# Mutating a helical minibinder against a Deinococcus VapC toxin

A protein surface that mixes greasy side chains with polar amides and exposed backbone poses a chemical problem. A binder has to shield the nonpolar groups from water without crowding them or leaving buried polar groups short of hydrogen bonds. Here that surface belongs to a VapC family toxin from a type II toxin-antitoxin system of Deinococcus, and the design is a 64-residue minibinder.

Target sequence: MIIALDTNILVDLWAATPQGQLNSSALSRLAASGHGFVVCGVVYAELHAVPTITKVALDQALLQMLISVDSSSTLKMWEETGRVHALICQRRRSAGAVSNRRPLADHLIGAHALCRTDALLTHNARDFSDFTTLNIICI

Starting binder: SAEEHRKALIKSALKLALVKRGVKSEEDKEKFIKMVMKEAFGLTEEETEKLTNEIMEELRKAKQ

In silico complex, binder last:
Amino acid sequence: MIIALDTNILVDLWAATPQGQLNSSALSRLAASGHGFVVCGVVYAELHAVPTITKVALDQALLQMLISVDSSSTLKMWEETGRVHALICQRRRSAGAVSNRRPLADHLIGAHALCRTDALLTHNARDFSDFTTLNIICI
Amino acid sequence: SAEEHRKALIKSALKLALVKRGVKSEEDKEKFIKMVMKEAFGLTEEETEKLTNEIMEELRKAKQ
């Protein structure tokens, strides 16, 4: 399979936390099973905000981990992003318009994983539940 | 700290690279790790030796 990585999979890995150890084990097991890894353009952009990271260090880490960057976007990805965005806006109106931040970035990550990959690896399966046919590997 | 994050980034990248490339022997693992630390991440000889020892010890513990 080609597995899209959510941003926090790599962030927690590089923060040297207990969650990072679990992520390291999961990535190693998936790699040993012959699976490939990809990050979409949104995830790549978000990874630049990791404390103290440089473009050089980020690109070298991704290269050595054999994680490709897929910055491609298609009309189908934007359509899926919009569909999920509309569902969330509708739920907010039905709940009395309670103001919550709507992270469009998560919609793009989910749409990319659905349209261009075989699965999404994430800590937060609930954040992607509106992508009902998306194969979610939650860890 | 900034140094802890940098070490964690380098360690995680090299551990996964060893798995993906199928490096088996301890000697080959050390050789690969040291080469990438110096050439890709620009670590000094002293930094390379210290961090390599940390990685190899962590890999041995994971086998237990």
């Amino acid at each position: 399979m080609i597995i899209a990585l959510d941003t926090n999979i790599l962030v927690d890995l590089w923060a040297a936390t207990p969650q990072g150890q679990l992520n390291s084990s999961a990535l190693s097991r998936l790699a040993a099973s012959g699976h490939g890894f990809v990050v979409c353009g949104v995830v790549y952009a978000e990874l630049h905000a990791v404390p103290t990271i440089t473009k050089v260090a980020l690109d070298q880490a991704l290269l050595q981990m054999l994680i490709s960057v897929d910055s491609s976007s298609t009309l189908k990805m934007w359509e899926e992003t919009g569909r999920v965005h509309a569902l969330i806006c509708q739920r907010r109106r039905s709940a009395g318009a309670v103001s919550n931040r709507r992270p469009l970035a998560d919609h793009l990550i989910g749409a990319h994983a659905l349209c261009r990959t075989d699965a999404l690896l994430t800590h937060n399966a609930r954040d992607f539940s509106d992508f009902t046919t998306l194969n979610i590997i939650c860890i | 700290s900034a140094e802890e994050h940098r070490k964690a980034l380098i360690k995680s990248a090299l551990k996964l690279a060893l798995v993906k490339r199928g490096v088996k022997s301890e000697e080959d693992k050390e050789k690969f790790i040291k080469m990438v630390m110096k050439e890709a991440f620009g670590l000094t000889e002293e930094e390379t030796e210290k961090l390599t020892n940390e990685i190899m010890e962590e890999l041995r513990k994971a086998k237990q």

All the structures and verdicts on binding here are predicted by computation, and none has been measured. Each mutant is compared with the parent, the best design up to that point. The first parent is the starting binder, which cannot be placed on the target with confidence.

## S12Q

What happens when the binder's Ser12, in helix 1, becomes glutamine? S12Q ranks worse and is dropped. Glutamine keeps the position polar but is longer and more flexible. Neither design has a reliable pose, so no particular contact can be blamed.

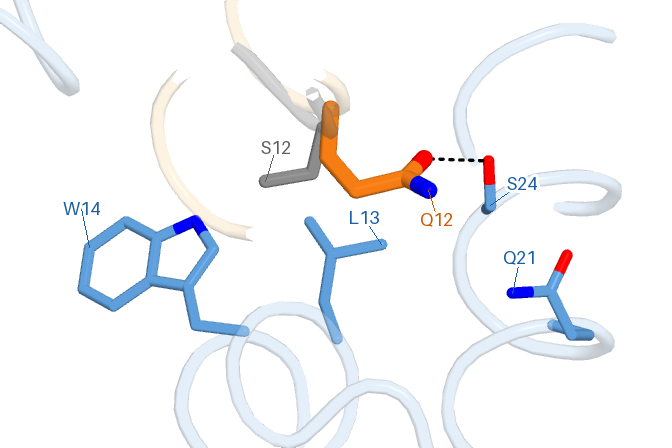
S12Q is shown with the old side chain in gray, the new one in orange, and target Leu13, Trp14, Gln21 and Ser24 in blue. Dashes in these pictures mark polar contacts in a single prediction; only those that persist from model to model count as bonds in the text.

## A13S

How does serine compare with the binder's Ala13 in helix 1? The A13S mutant ranks worse, and its placement remains uncertain. In related designs with a settled pose, Ala13 rests against target Ala61 and Met65, so a hydroxyl may be unwelcome in these nonpolar surroundings. Alanine stays.

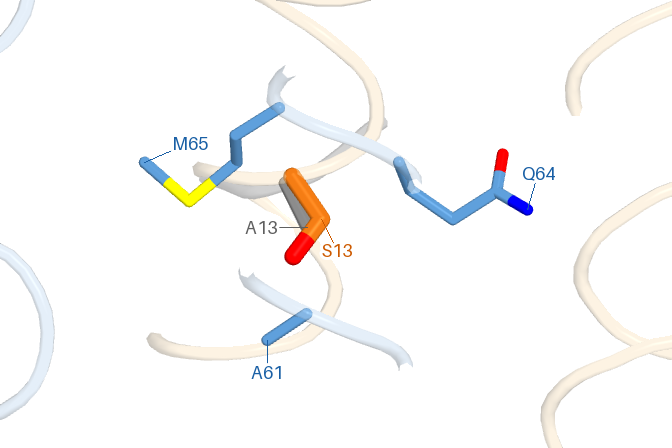
A13S is shown beside target Ala61, Gln64 and Met65.

## F41V

What comes of exchanging the binder's Phe41, in helix 2, for valine? F41V ranks worse, so phenylalanine is kept. There are no dependable contacts to compare. Valine offers less nonpolar surface than the aromatic ring, and that loss is one possible cause.

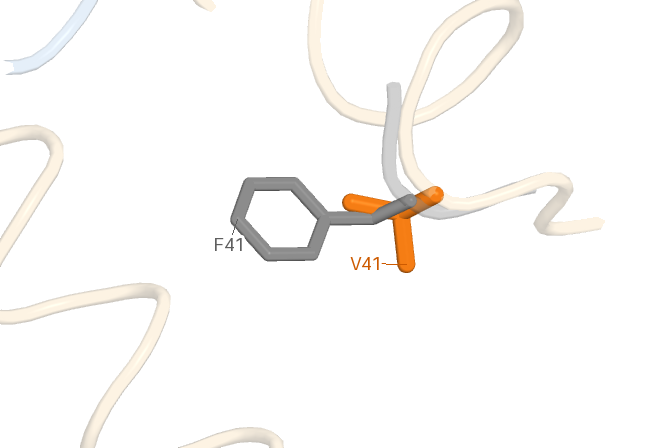
F41V is shown with the old binder laid onto the new pose and no target residue close enough to draw.

## A2T

How does threonine fare in place of the binder's Ala2, at the start of helix 1? With A2T the design ranks worse, and the parent stands. The mutant has no clear pose, although Ala2 touches target Thr52 in relatives that do. That contact alone does not explain the result.

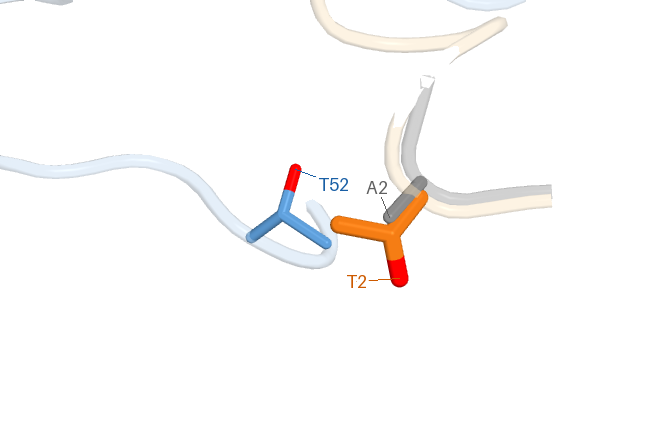
A2T is shown next to target Thr52.

## A8M

What if the binder's Ala8, in helix 1, grows into methionine? A8M ranks worse and is set aside. A long, flexible side chain can add nonpolar contact if there is room for it, but neither design is placed firmly enough to show where it would go.

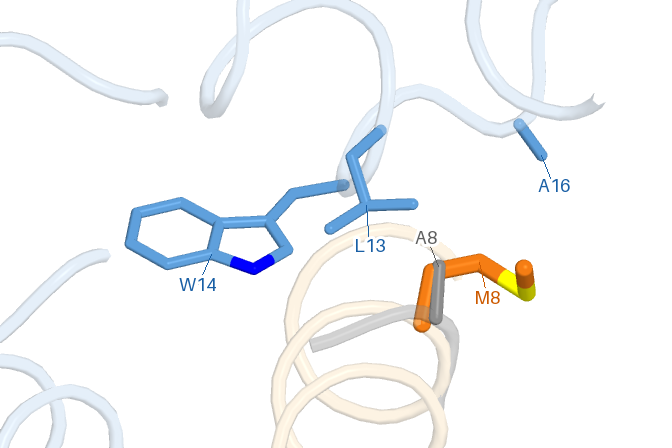
A8M is shown with target Leu13, Trp14 and Ala16.

## A17I

What does isoleucine do in place of the binder's Ala17 in helix 1? The A17I mutant ranks worse than the parent, which is retained. Isoleucine branches at its beta carbon, adding bulk close to the backbone. Crowding is plausible, though both poses are too uncertain to confirm it.

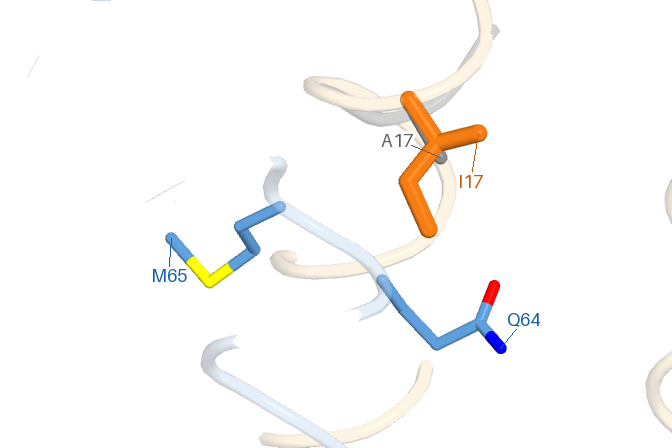
A17I is shown near target Gln64 and Met65.

## S12Y

How does the binder respond to tyrosine in place of Ser12? S12Y ranks worse and is discarded, with the pose still unresolved. Tyrosine keeps a hydroxyl but holds it at the far end of a large ring, where it is unlikely to reach the same partners.

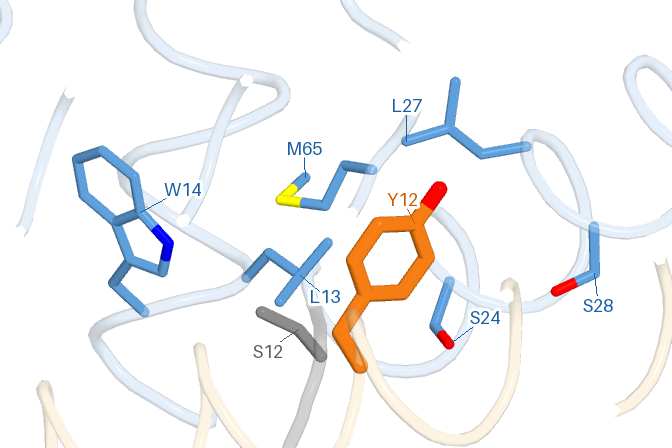
S12Y is shown among target Leu13, Trp14, Ser24, Leu27, Ser28 and Met65.

## V19L

What follows when the binder's Val19, in helix 1, becomes leucine? V19L ranks worse, although leucine generally suits helices better, and valine remains. The mutant has no trustworthy placement. In relatives that have one, Val19 meets target Ala31 and Ala32, a shallow surface that may suit the shorter side chain.

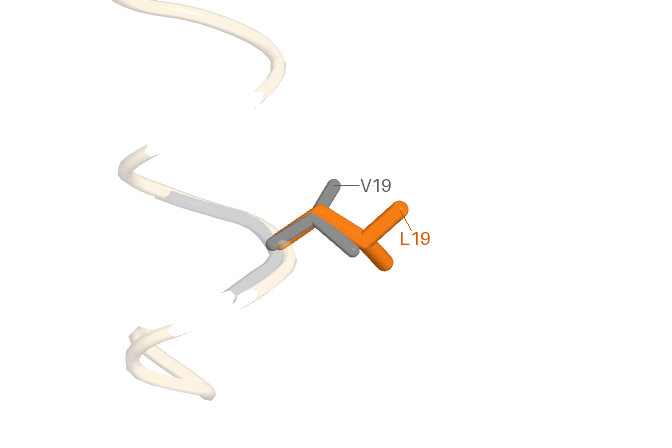
V19L is shown with the old binder overlaid on the new pose and no target residue near enough to appear.

## A8F

Where does phenylalanine in place of the binder's Ala8 leave the design? A8F ranks worse, yields no clear pose and is dropped. In confidently placed relatives, Ala8 lies against target Trp14 and Ala16. Since methionine also loses ground, this spot probably has room for little more than a methyl group.

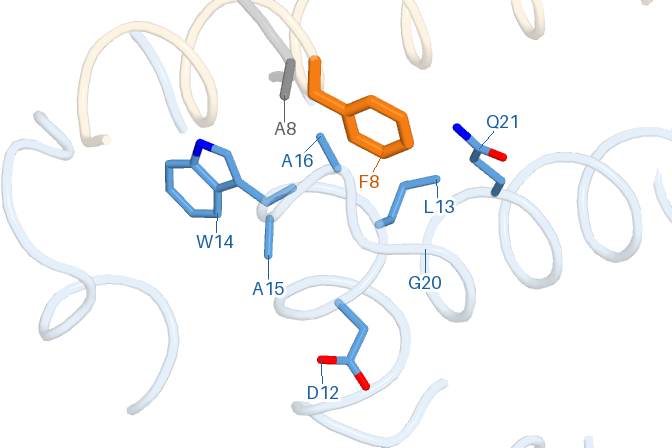
A8F is shown with target residues including Leu13, Trp14, Ala15, Ala16 and Gln21.

## K20M

What is the effect of turning the binder's Lys20, in helix 1, into methionine? K20M ranks about the same, so the parent keeps lysine. Unlike the parent, the mutant has a defined pose, with Met20 against target Ala31 and Leu66. An uncharged chain seems compatible with these nonpolar partners, but it brings no clear gain.

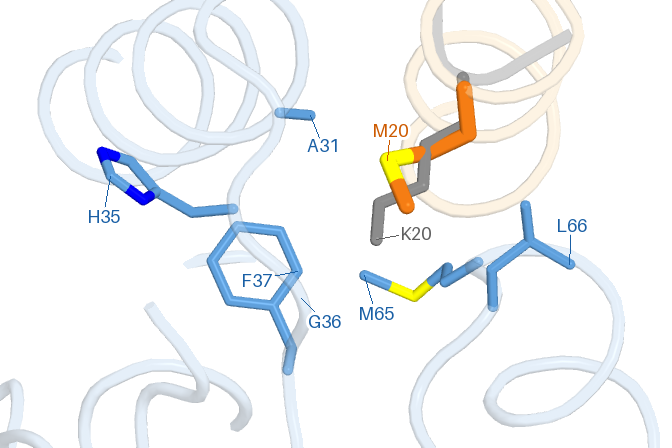
K20M is shown with target Ala31, His35, Gly36, Phe37, Met65 and Leu66.

## S12L

How does leucine compare with the binder's Ser12? The S12L mutant ranks worse and lacks a reliable pose, so serine stays. Where related designs settle onto the target, Ser12 touches target Leu13 and hydrogen bonds to target Trp14. Glutamine, tyrosine and leucine differ in chemistry but are all larger, suggesting that this position needs a small polar group.

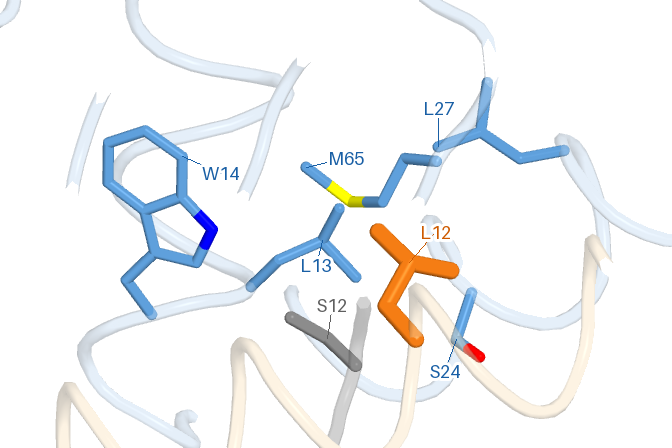
S12L is shown beside target Leu13, Trp14, Ser24, Leu27 and Met65.

## L16I

What happens when the binder's Leu16, in helix 1, becomes its isomer isoleucine? L16I ranks level with the parent and is not carried forward. The parent's contacts are uncertain, while the mutant sets Ile16 against target Leu27 and Met65. This greasy patch appears to accept either branching pattern.

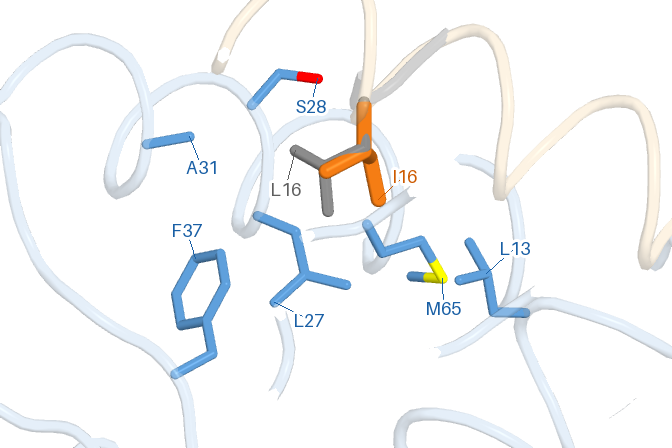
L16I is shown among target Leu13, Leu27, Ser28, Ala31, Phe37 and Met65.

## A17N

How does asparagine fare in place of the binder's Ala17? A17N ranks worse, leaving the parent unchanged, and neither design has contacts that can be trusted. Polar asparagine and nonpolar isoleucine both fall behind alanine, which points to size as the likely problem.

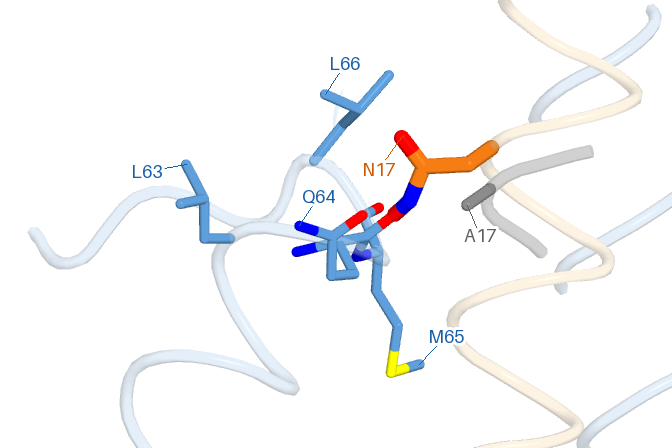
A17N is shown with target Leu63, Gln64, Met65 and Leu66.

## A17G

What comes of replacing the binder's Ala17 with glycine? A17G ranks better and becomes the parent. The previously uncertain binder now takes a defined pose, in which Gly17 only grazes target Gln64. Glycine usually costs a helix some stability, but removing the methyl group may let this one sit closer to the target. That reading also fits the setbacks with isoleucine and asparagine.

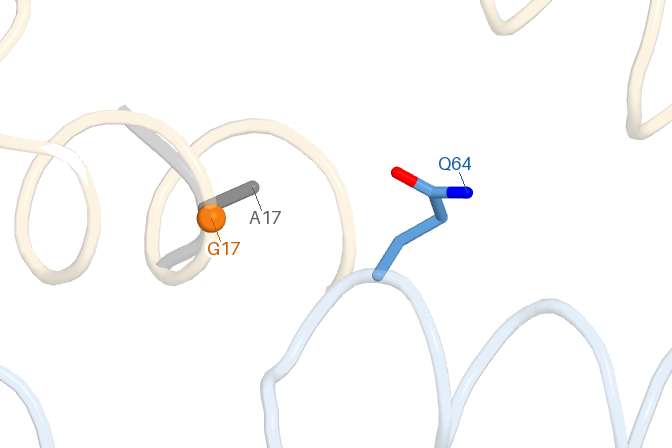
A17G is shown next to target Gln64.

## F41L

With Gly17 in place, what does leucine do at the binder's Phe41? F41L ranks far worse and is rejected. The parent's ring leans on target Gln60, whereas the mutant can no longer be placed with confidence. Valine and leucine are both nonpolar and both lose ground, so the size or flat face of the ring probably matters.

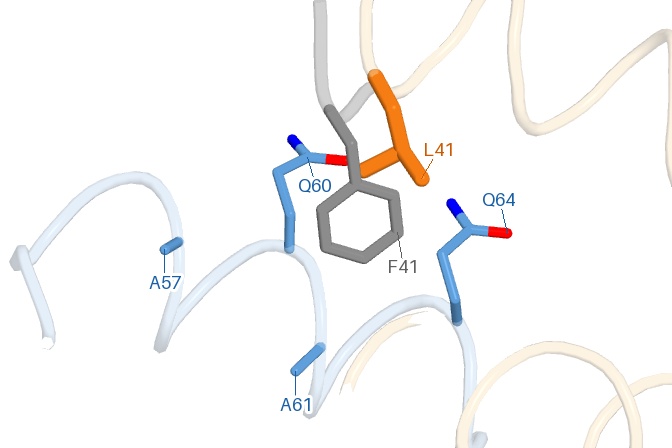
F41L is shown with target Ala57, Gln60, Ala61 and Gln64.

## H5R

What if the binder's His5, early in helix 1, becomes arginine? The H5R mutant ranks better, and Arg5 joins Gly17 in the parent. Histidine touches target Ala15 and Pro51, while arginine keeps only the contact with Pro51, so the contacts do not explain the gain. Arginine's stronger preference for helices may contribute.

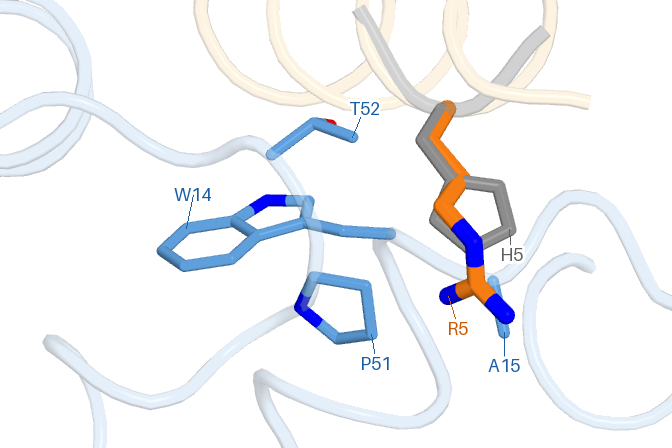
H5R is shown near target Trp14, Ala15, Pro51 and Thr52.

## R21V

How does valine compare with the binder's Arg21, late in helix 1? With R21V the design ranks far worse, so arginine is retained. Arg21 hydrogen bonds to the backbone of target Gln64 and lies along target Leu66, while the mutant has no dependable pose. Valine's short side chain cannot donate a hydrogen bond, so the mutation probably removes an anchor.

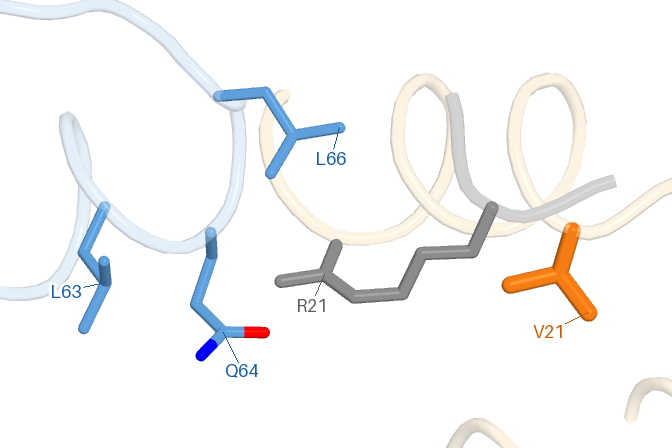
R21V is shown beside target Leu63, Gln64 and Leu66.

## K20Q

What follows when the binder's Lys20 becomes glutamine? K20Q ranks better and is carried forward with Arg5 and Gly17. In the outgoing parent, lysine contacts target Ala31, Phe37 and Leu66 and hydrogen bonds to the backbone of target His35. Glutamine keeps Ala31 and Leu66, gives up Phe37, and bonds to the backbone of target Met65 instead.

A neutral amide may be easier to bury here than a charge. Methionine is also neutral yet makes no clear difference, which hints that the new hydrogen bond matters, although K20M comes from a different parent.

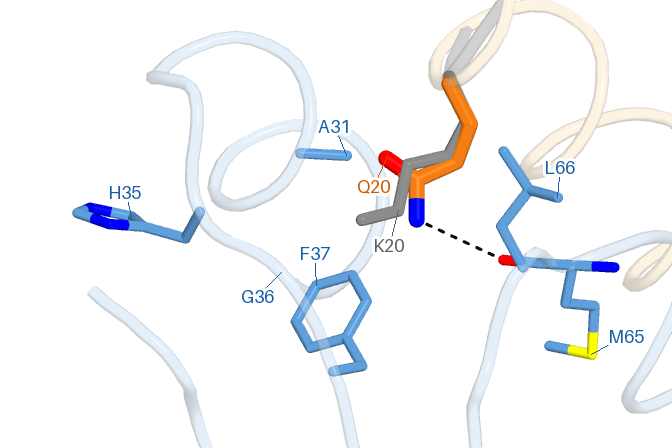
K20Q is shown among target Ala31, His35, Gly36, Phe37, Met65 and Leu66.

## L9M

How does methionine fare in place of the binder's Leu9 in helix 1? L9M ranks worse, and leucine stays. Both side chains touch target Trp14 and Ile53, but methionine trades target Ala61 for Ala57.

The effects spread along the binder. Arg5 gains contact with target Val50 and a hydrogen bond to the backbone of target Pro51, and Phe41 reaches target Ala61. Meanwhile, binder Ala13 loses target Ala61 and binder Gln20 loses target Ala31. Helix 1 may shift so that the new contacts fail to repay the lost fit.

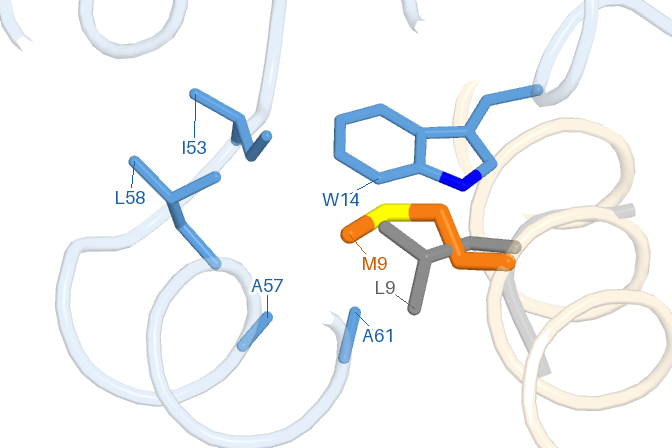
L9M is shown with target Trp14, Ile53, Ala57, Leu58 and Ala61.

## H5R, A17G and K20Q together

The best design carries H5R, A17G and K20Q. It ranks far better than the starting binder, and its interface is predicted with moderate confidence.

Final binder: SAEERRKALIKSALKLGLVQRGVKSEEDKEKFIKMVMKEAFGLTEEETEKLTNEIMEELRKAKQ

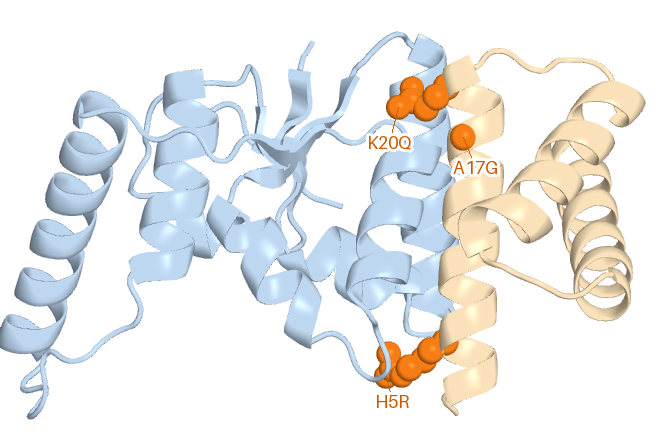
The whole final complex is shown with the target in pale blue, the binder in pale orange, and the changes H5R, A17G and K20Q as orange spheres.

## What this target wants from a binder

The predictions favor an interface carried mainly by helix 1, with branched nonpolar side chains at its center. Binder Leu9 fits against target Trp14, Ile53 and Ala61, and binder Leu16 covers target Leu27, Phe37 and Met65. Isoleucine appears tolerated at position 16, whereas methionine is disfavored at position 9.

Around these, the binder does best with small residues: alanine at 8 and 13, serine at 12 to hydrogen bond with target Trp14, and glycine at 17 facing target Gln64. Longer polar side chains are favored toward the ends of the helix. Binder Arg5 meets target Pro51, while binder Gln20 and Arg21 bond to the target backbone at Met65 and Gln64, respectively. On helix 2, the preference is for aromatic Phe41 against target Gln60.

The predictions argue against adding bulk at binder positions 2, 8, 12, 17 and 19, or a hydroxyl at 13. The steepest predicted losses come from replacing the binder's Arg21 with valine or its Phe41 with leucine.